Engineer: Which surface of the target, a Pseudomonas nucleoside-diphosphate kinase, does this 65-residue minibinder cover?

Target: MSRNRTFILVKPDAVHRGLVGNIVSRFESCGFKFVAMKMIQMTDDIFYGLYPSIKGKVFHDQFYALMNSGPSVALVLEGHQAVKSAFDISGPSRSPELDTTNSIRKSFALWTGADVIHRADSVEDANAQIELVFTPQELFSYYKLGEEFTSQEAWDAYGSRWS

Starting binder: GEPIDPNEYLEAASFLLTMSELRGGAKLFTKEEFEEMYEEGEEAFKDHPELKEEFEEIMRRLENQ

A model of the two together, with the target as the first chain:
Amino acid sequence: MSRNRTFILVKPDAVHRGLVGNIVSRFESCGFKFVAMKMIQMTDDIFYGLYPSIKGKVFHDQFYALMNSGPSVALVLEGHQAVKSAFDISGPSRSPELDTTNSIRKSFALWTGADVIHRADSVEDANAQIELVFTPQELFSYYKLGEEFTSQEAWDAYGSRWS
Amino acid sequence: GEPIDPNEYLEAASFLLTMSELRGGAKLFTKEEFEEMYEEGEEAFKDHPELKEEFEEIMRRLENQ
């Protein structure tokens, strides 16, 4: 529960518009630990693994064409409640009527970037999407400065290494 | 088909709105396709009133492109 991993995809239009660095920096500055990152070309296996219910729907052809229009950047992020945190940081699909400067979605909407990322909706979905896109060899284990202070379990583990 | 996942459908609709706006409001769908999308949205969001409100706002913006 406390620390988990999530899957993020930077969609092809964000890549085309040069937003990859901005999006990556936003997650990094929020304290996420990057476990994997790669540029991919969409395949049918990945597309239908991410969006199994879109097949045969009115949106399918346009969405499929856009997602295949160029490369994407896939990310695996780790952190305290990473699935929830990445979802909250991204914000809702559209801005609420109230102008809150704290909304990440509102910030992305000014760049039209808030709607250009895919994020996992649950821990179960995140785990499935990570396995769909990455091999175990593409996932990395390392120490990120300060990661031990984001949950009690991580803090306890860090302290035991010093005693 | 598979039952419509409301989050997937909302993500697809939001992405298409963003792309339409970047292309200067390009119309992506016929009136008949919009009607079908509203019907699909009724099914997808029947138990998710907050997501339904978001979807309908996206649809209004797409129709007005």

Analyst: It covers a hydrophobic patch formed by target Val58, Phe59, Phe63, Leu66 and Met67, and an adjoining polar area that includes Lys11, Asp13, Tyr51, Asp115, His118 and Asp121. The binder's first helix spans both, while its second rests against target Val58. The structures are computed, so every binding effect is a prediction rather than a measurement.

Engineer: What is your verdict on the binder substitutions Tyr9→Gln/Phe15→Leu/Glu53→Leu: a help, a hindrance or neither?

Analyst: A predicted hindrance, and no reliable bound arrangement emerges. In the starting design, binder Phe15 nestles against target Phe63, Leu66 and Met67, and binder Tyr9 against target Ile54, Lys57 and Phe59. Removing both rings probably weakens that packing, though the three changes cannot be separated.

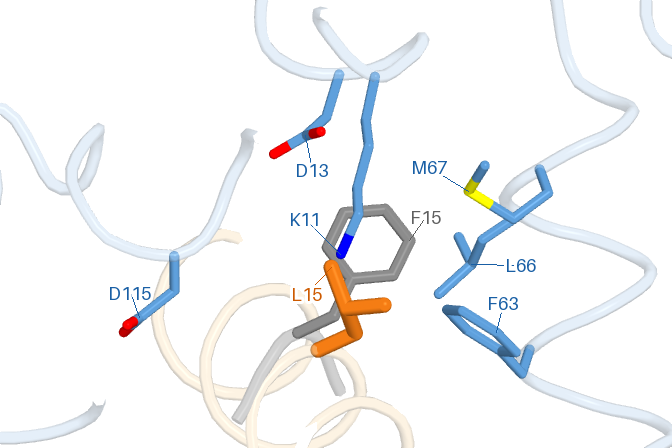
Phe15→Leu is overlaid on the earlier pose, with the old side chain gray, the new one orange, and target residues including Phe63, Leu66 and Met67 blue. In every panel, a dashed line is a polar contact in that particular model; the text follows the consensus of the predictions, so the two can differ.

Engineer: Any binding benefit from Ala13→Gly/Phe15→Tyr/Arg23→Lys?

Analyst: None. It is a large predicted liability, and the binder's placement is uncertain. Binder Ala13 lies against target Phe59, and glycine removes its methyl group and may loosen the helix. Tyrosine adds a hydroxyl that the largely hydrophobic surroundings of binder position 15 may not accommodate.

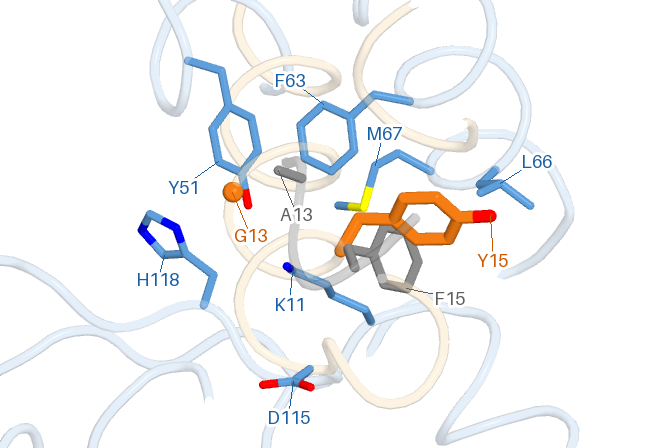
Phe15→Tyr and Ala13→Gly are overlaid on the earlier pose, with target Lys11, Phe63, Leu66 and Met67.

Engineer: How does Glu2→Asp/Glu33→Phe/Glu36→Tyr stack up against the starting design?

Analyst: Far behind it in predicted binding, with no dependable placement. Binder Glu33 and Glu36 both touch target Val58, and two aromatic rings may crowd that small side chain. Shortening binder Glu2 could also disturb its contact with target Pro52.

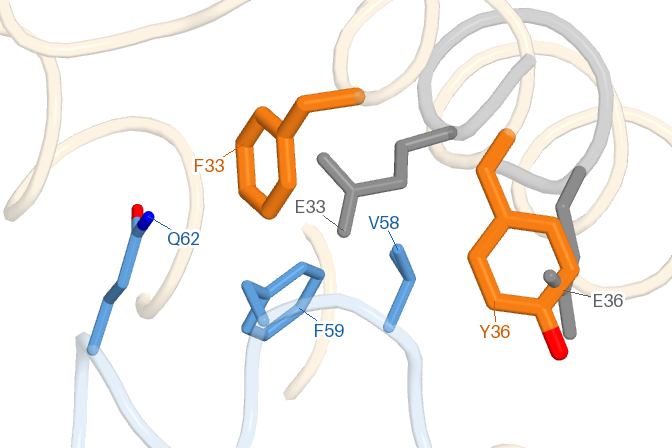
Glu33→Phe and Glu36→Tyr appear with target Val58, Phe59 and Gln62.

Engineer: For Glu33→Gln alone, which way does binding move?

Analyst: Sharply upward in the prediction, making this the current lead. Glutamine keeps the contact with target Val58 while shedding a negative charge, which may suit the edge of a hydrophobic patch. Binder Leu28 also gains contact with target Leu66, while binder Tyr9 loses target Ile54 and Lys57. These contacts alone don't explain so large a gain.

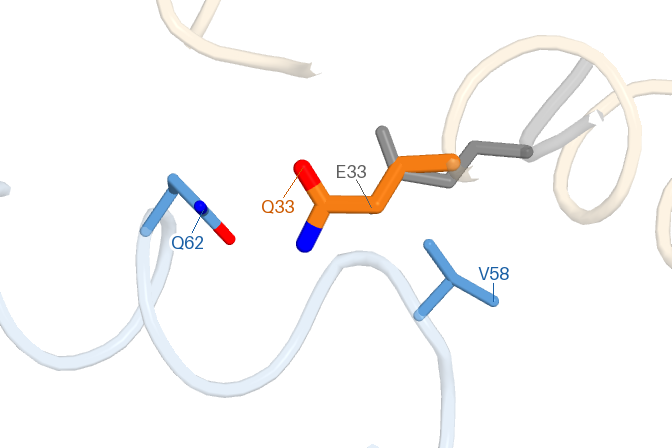
Glu33→Gln appears with target Val58 and Gln62.

Engineer: Tell me if adding Asn7→Lys compromises binding.

Analyst: Yes, predicted binding is badly compromised. Both side chains only graze target Asp121, so lysine gains no salt bridge. Elsewhere, contacts rearrange, with binder Leu22 losing target His16 and binder Leu28 losing target Leu66. Nothing at the substituted position accounts for the drop.

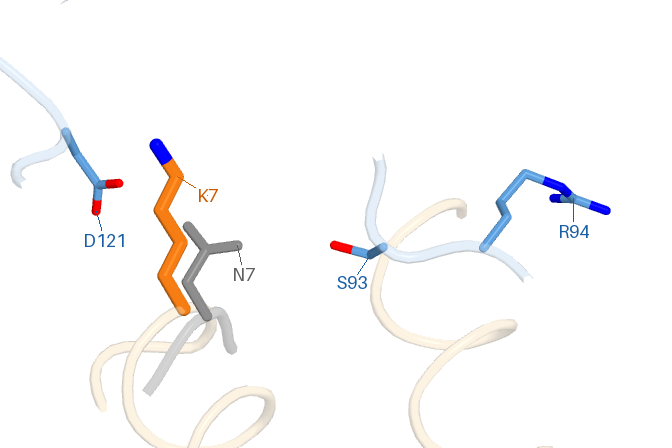
Asn7→Lys is shown with target Ser93, Arg94 and Asp121.

Engineer: Is Asp5→Leu/Glu8→Lys/Met19→Gln a help, a hindrance or neither?

Analyst: A major hindrance, as modelled. Binder Lys8 forms a salt bridge with target Asp121 but gives up glutamate's hydrogen bonds to target Ser53. Binder Gln19 hydrogen-bonds to target Asp13, yet puts a polar group beside target Leu66, which also loses binder Leu16. The new polar contacts may not repay those costs.

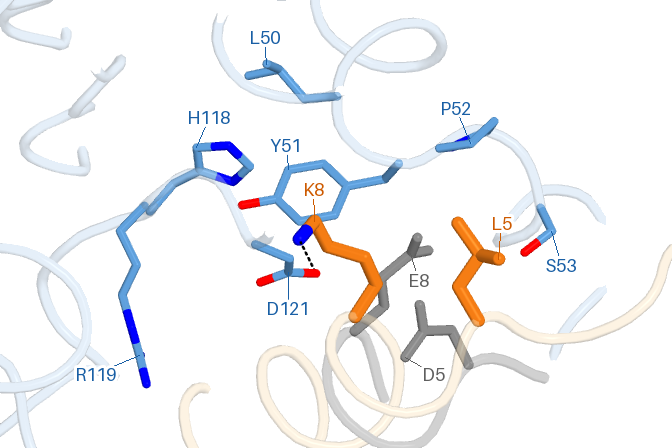
Glu8→Lys and Asp5→Leu appear with target Tyr51, Pro52, Ser53, His118 and Asp121.

Engineer: Does Asn7→Lys/Ser14→Gln/Thr18→Asn bring any benefit?

Analyst: Yes, a predicted benefit, and all three join Gln33 in the current lead. Where binder Thr18 simply touches target Asp13, asparagine hydrogen-bonds to it and to the backbone of target Asp115. Binder Gln14 stays against that Asp115 but loses serine's hydrogen bond. The Asn18 amide is a plausible contributor, though no trial isolates it. Lys7, harmful alone, may just be tolerated in this company.

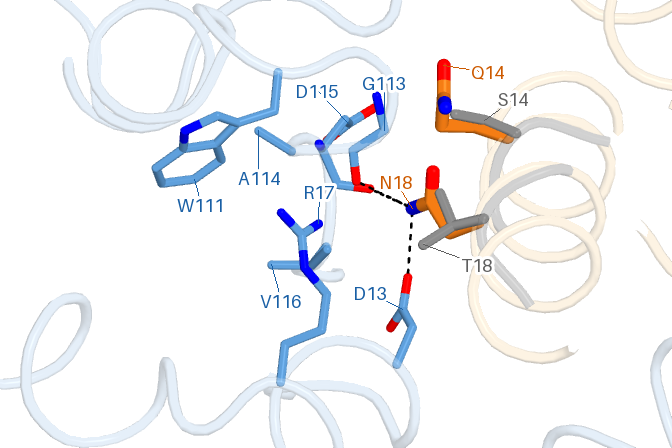
Thr18→Asn and Ser14→Gln are shown with target Asp13, Arg17 and Asp115.

Engineer: How does Gln65→Met compare with the current lead?

Analyst: It falls far behind in computed binding. Neither side chain at the binder's C-terminus has a lasting contact with the target, so the interface offers no explanation.

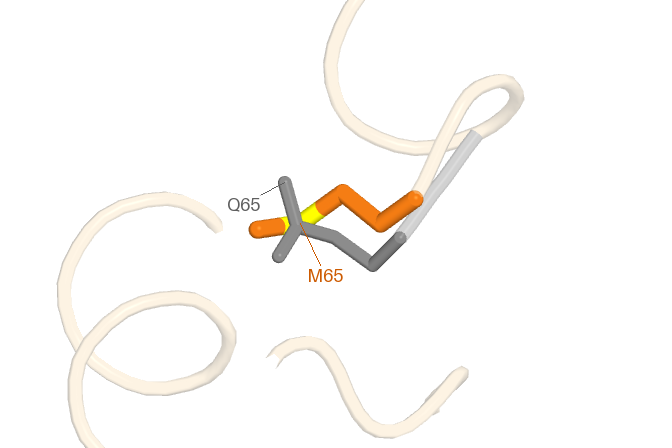
Gln65→Met is shown with no target residue near enough to draw.

Engineer: Indicate the direction of any change with Arg23→Met.

Analyst: No real change is predicted, so Arg23 stays. Methionine settles against target Leu66, which arginine only brushes, but other contacts disappear, including binder Leu28's packing against target Gln62. The gain and losses may cancel.

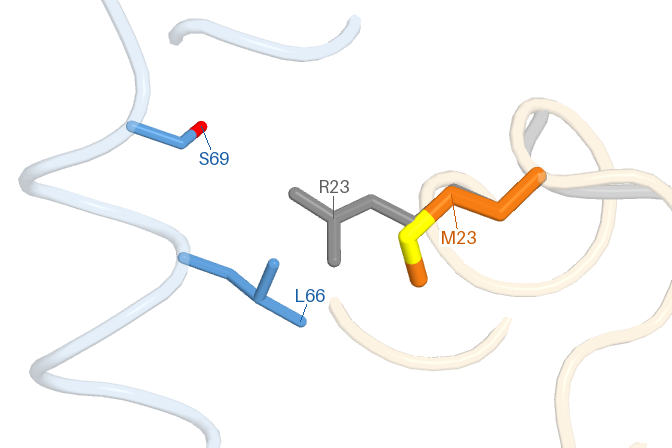
Arg23→Met appears with target Leu66 and Ser69.

Engineer: Does Asn64→Ala compromise binding?

Analyst: No, predicted binding is about the same, and the substitution is not kept. The position ends the binder's third helix, and neither residue there engages the target consistently.

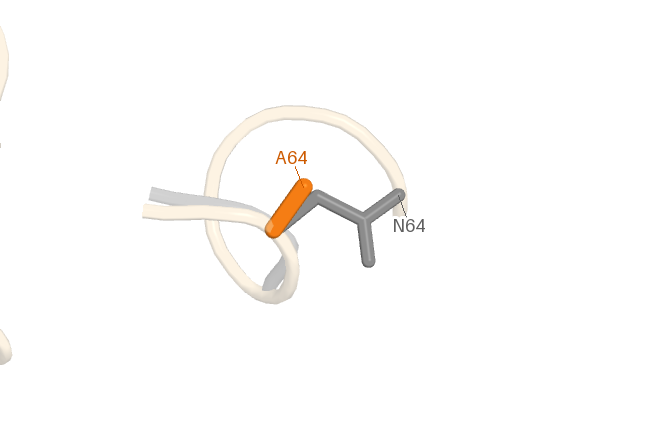
Asn64→Ala is shown with no target residue within drawing range.

Engineer: Your verdict on Glu2→Gln/Met19→Leu/Leu28→Ser?

Analyst: A large predicted hindrance. Binder Met19 reaches target Asp13 and Leu66, whereas leucine holds neither, suggesting that reach matters as well as hydrophobicity. Binder Ser28 loses leucine's packing against target Gln62 and Leu66, along with a backbone hydrogen bond. Binder position 2 also lets go of target Lys57, so the blame may be shared.

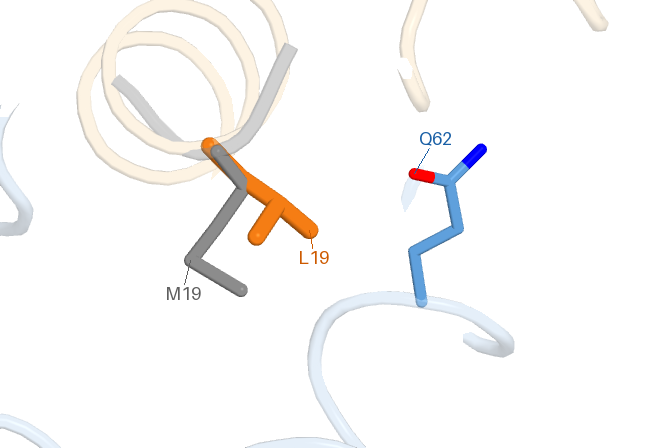
Met19→Leu is shown with target Gln62, the old binder overlaid on the new pose.

Engineer: Any benefit from Asp5→Asn?

Analyst: No benefit and no harm are expected, and Asp5 remains. This binder loop residue hydrogen-bonds to target Ser53 through its own backbone, which asparagine does too.

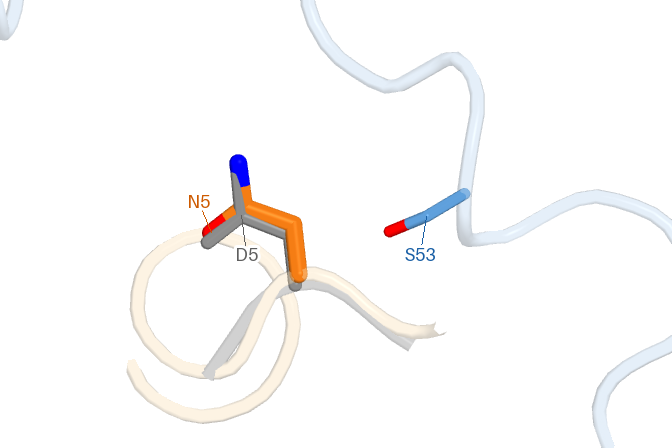
Asp5→Asn appears with target Ser53.

Engineer: Where does Glu21→Gln/Leu22→His/Glu40→Asp stand against the current lead?

Analyst: Far behind in the prediction, without a trustworthy bound structure. Binder Glu40 hydrogen-bonds to the backbone of target Val58, and aspartate may be too short to do so. Histidine may also fit poorly where binder Leu22 lies against target Asp13, His16 and Arg17. Binder Glu21 has no stable target contact to lose.

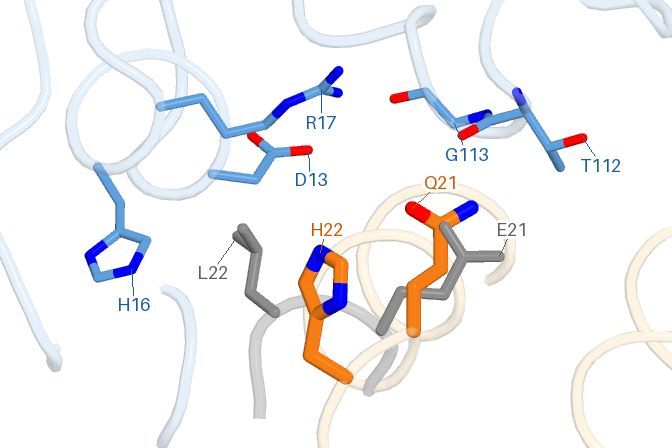
Leu22→His and Glu21→Gln are overlaid on the earlier pose, with target Asp13, His16 and Arg17.

Engineer: Which way does binding go with Glu2→Met/Glu8→Arg/Lys31→Pro?

Analyst: Upward: predicted binding improves, and all three enter the current lead. Binder Arg8 trades the hydrogen bonds to target Ser53 for a salt bridge with target Asp121 and hydrogen bonds to target His118 and the Arg119 backbone. Lysine makes that salt bridge in a losing variant, so arginine's extra hydrogen bonding may matter, although the accompanying substitutions differ. Binder Met2 keeps contact with target Pro52 and Ser53, and binder Pro31 stays off the interface.

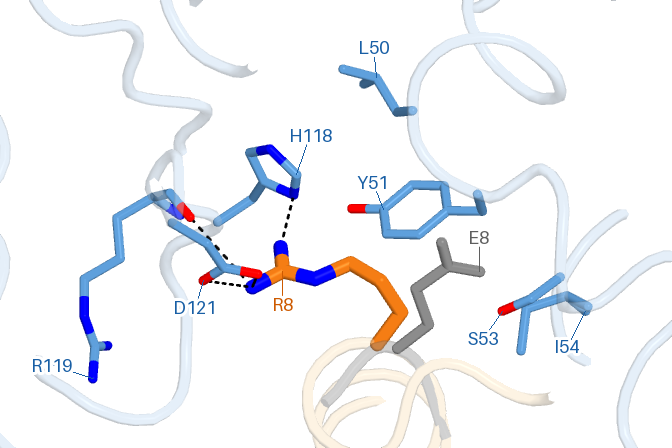
Glu8→Arg is shown with target Tyr51, Ser53, His118, Arg119 and Asp121.

Engineer: Tell me whether Glu11→Lys/Glu36→Arg/Phe55→Ala compromises binding.

Analyst: Yes, severely in the prediction, and the binder finds no convincing placement. Binder Glu11 forms a salt bridge with target Lys11 and hydrogen bonds with target Tyr51 and His118, so reversing its charge probably introduces repulsion. Alanine at binder position 55 also removes a ring from beside target Phe59, and binder Arg36 changes a neighbor of target Val58.

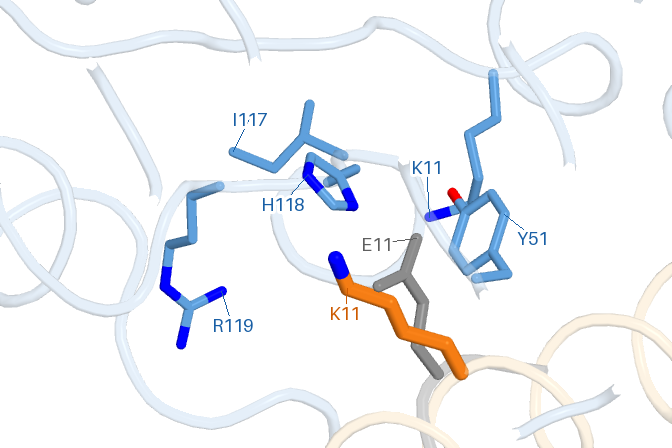
Binder Glu11→Lys is overlaid on the earlier pose, with target Lys11, Tyr51 and His118.

Engineer: Does Ile4→Val/Glu36→Leu/Arg61→Met help, hinder or do neither?

Analyst: It greatly hinders predicted binding and leaves the docking uncertain. In the current lead, binder Ile4 touches target Lys57 and binder Glu36 touches target Val58, while binder Arg61 has no regular target partner. Those modest contacts don't readily explain the size of the loss.

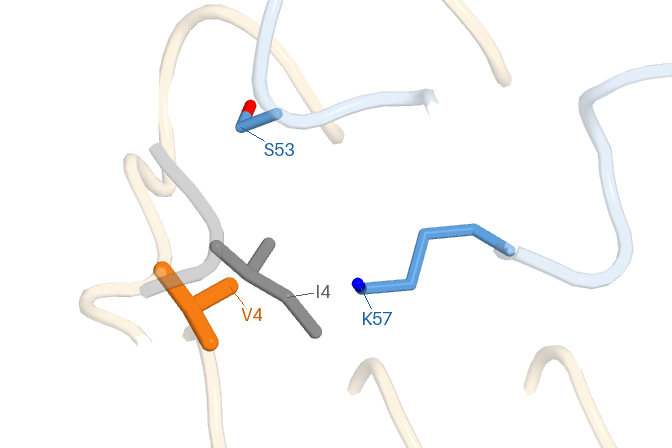
Ile4→Val is overlaid on the earlier pose, with target Ser53 and Lys57.

Engineer: Is there any benefit from Asp5→Gly/Gln14→Gly/Glu36→Arg?

Analyst: None. It is a serious predicted liability. The binder shifts, and its N-terminal loop loses contacts with target Pro52, Ser53 and Lys57. Binder Gly14 no longer meets target Asp115, and binder Arg36 only skims target Val58. The glycines may make the loop and first helix too flexible.

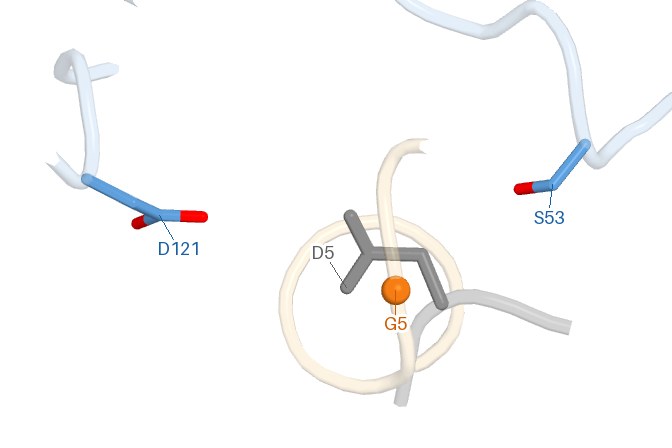
Asp5→Gly appears with target Ser53 and Asp121.

Engineer: Which design is best overall?

Analyst: The one carrying Glu2→Met/Asn7→Lys/Glu8→Arg/Ser14→Gln/Thr18→Asn/Lys31→Pro/Glu33→Gln. Its interface is confidently modelled, and its predicted binding is far better than the starting design's.

Final binder: GMPIDPKRYLEAAQFLLNMSELRGGAKLFTPEQFEEMYEEGEEAFKDHPELKEEFEEIMRRLENQ

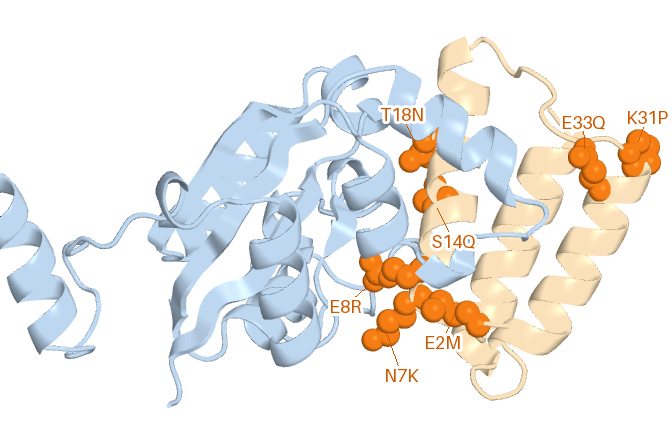
The final complex shows the target in pale blue and the binder in pale orange, with side chains that differ from the start as orange spheres.

Engineer: What does this target want from a binder?

Analyst: The predictions favor hydrophobic cover for the patch: binder Phe15 against target Phe63, Leu66 and Met67, a long Met19 reaching target Leu66, and binder Tyr9, Leu16, Phe29, Met37 and Phe55 around target Phe59. Beside target Val58 they favor neutral glutamine at binder position 33, the only gain traced to a single substitution.

For polar contacts, they favor matched partners: binder Glu11 with target Lys11, binder Arg8 with target His118 and Asp121, binder Asn18 with target Asp13, and binder Glu40 with the target's Val58 backbone.

They disfavor glycine in the binder's first helix, charge reversal at its position 11, and replacement of its Phe15, Met19 or Glu36. Each of these warnings comes from combined substitutions, so the individual costs remain uncertain.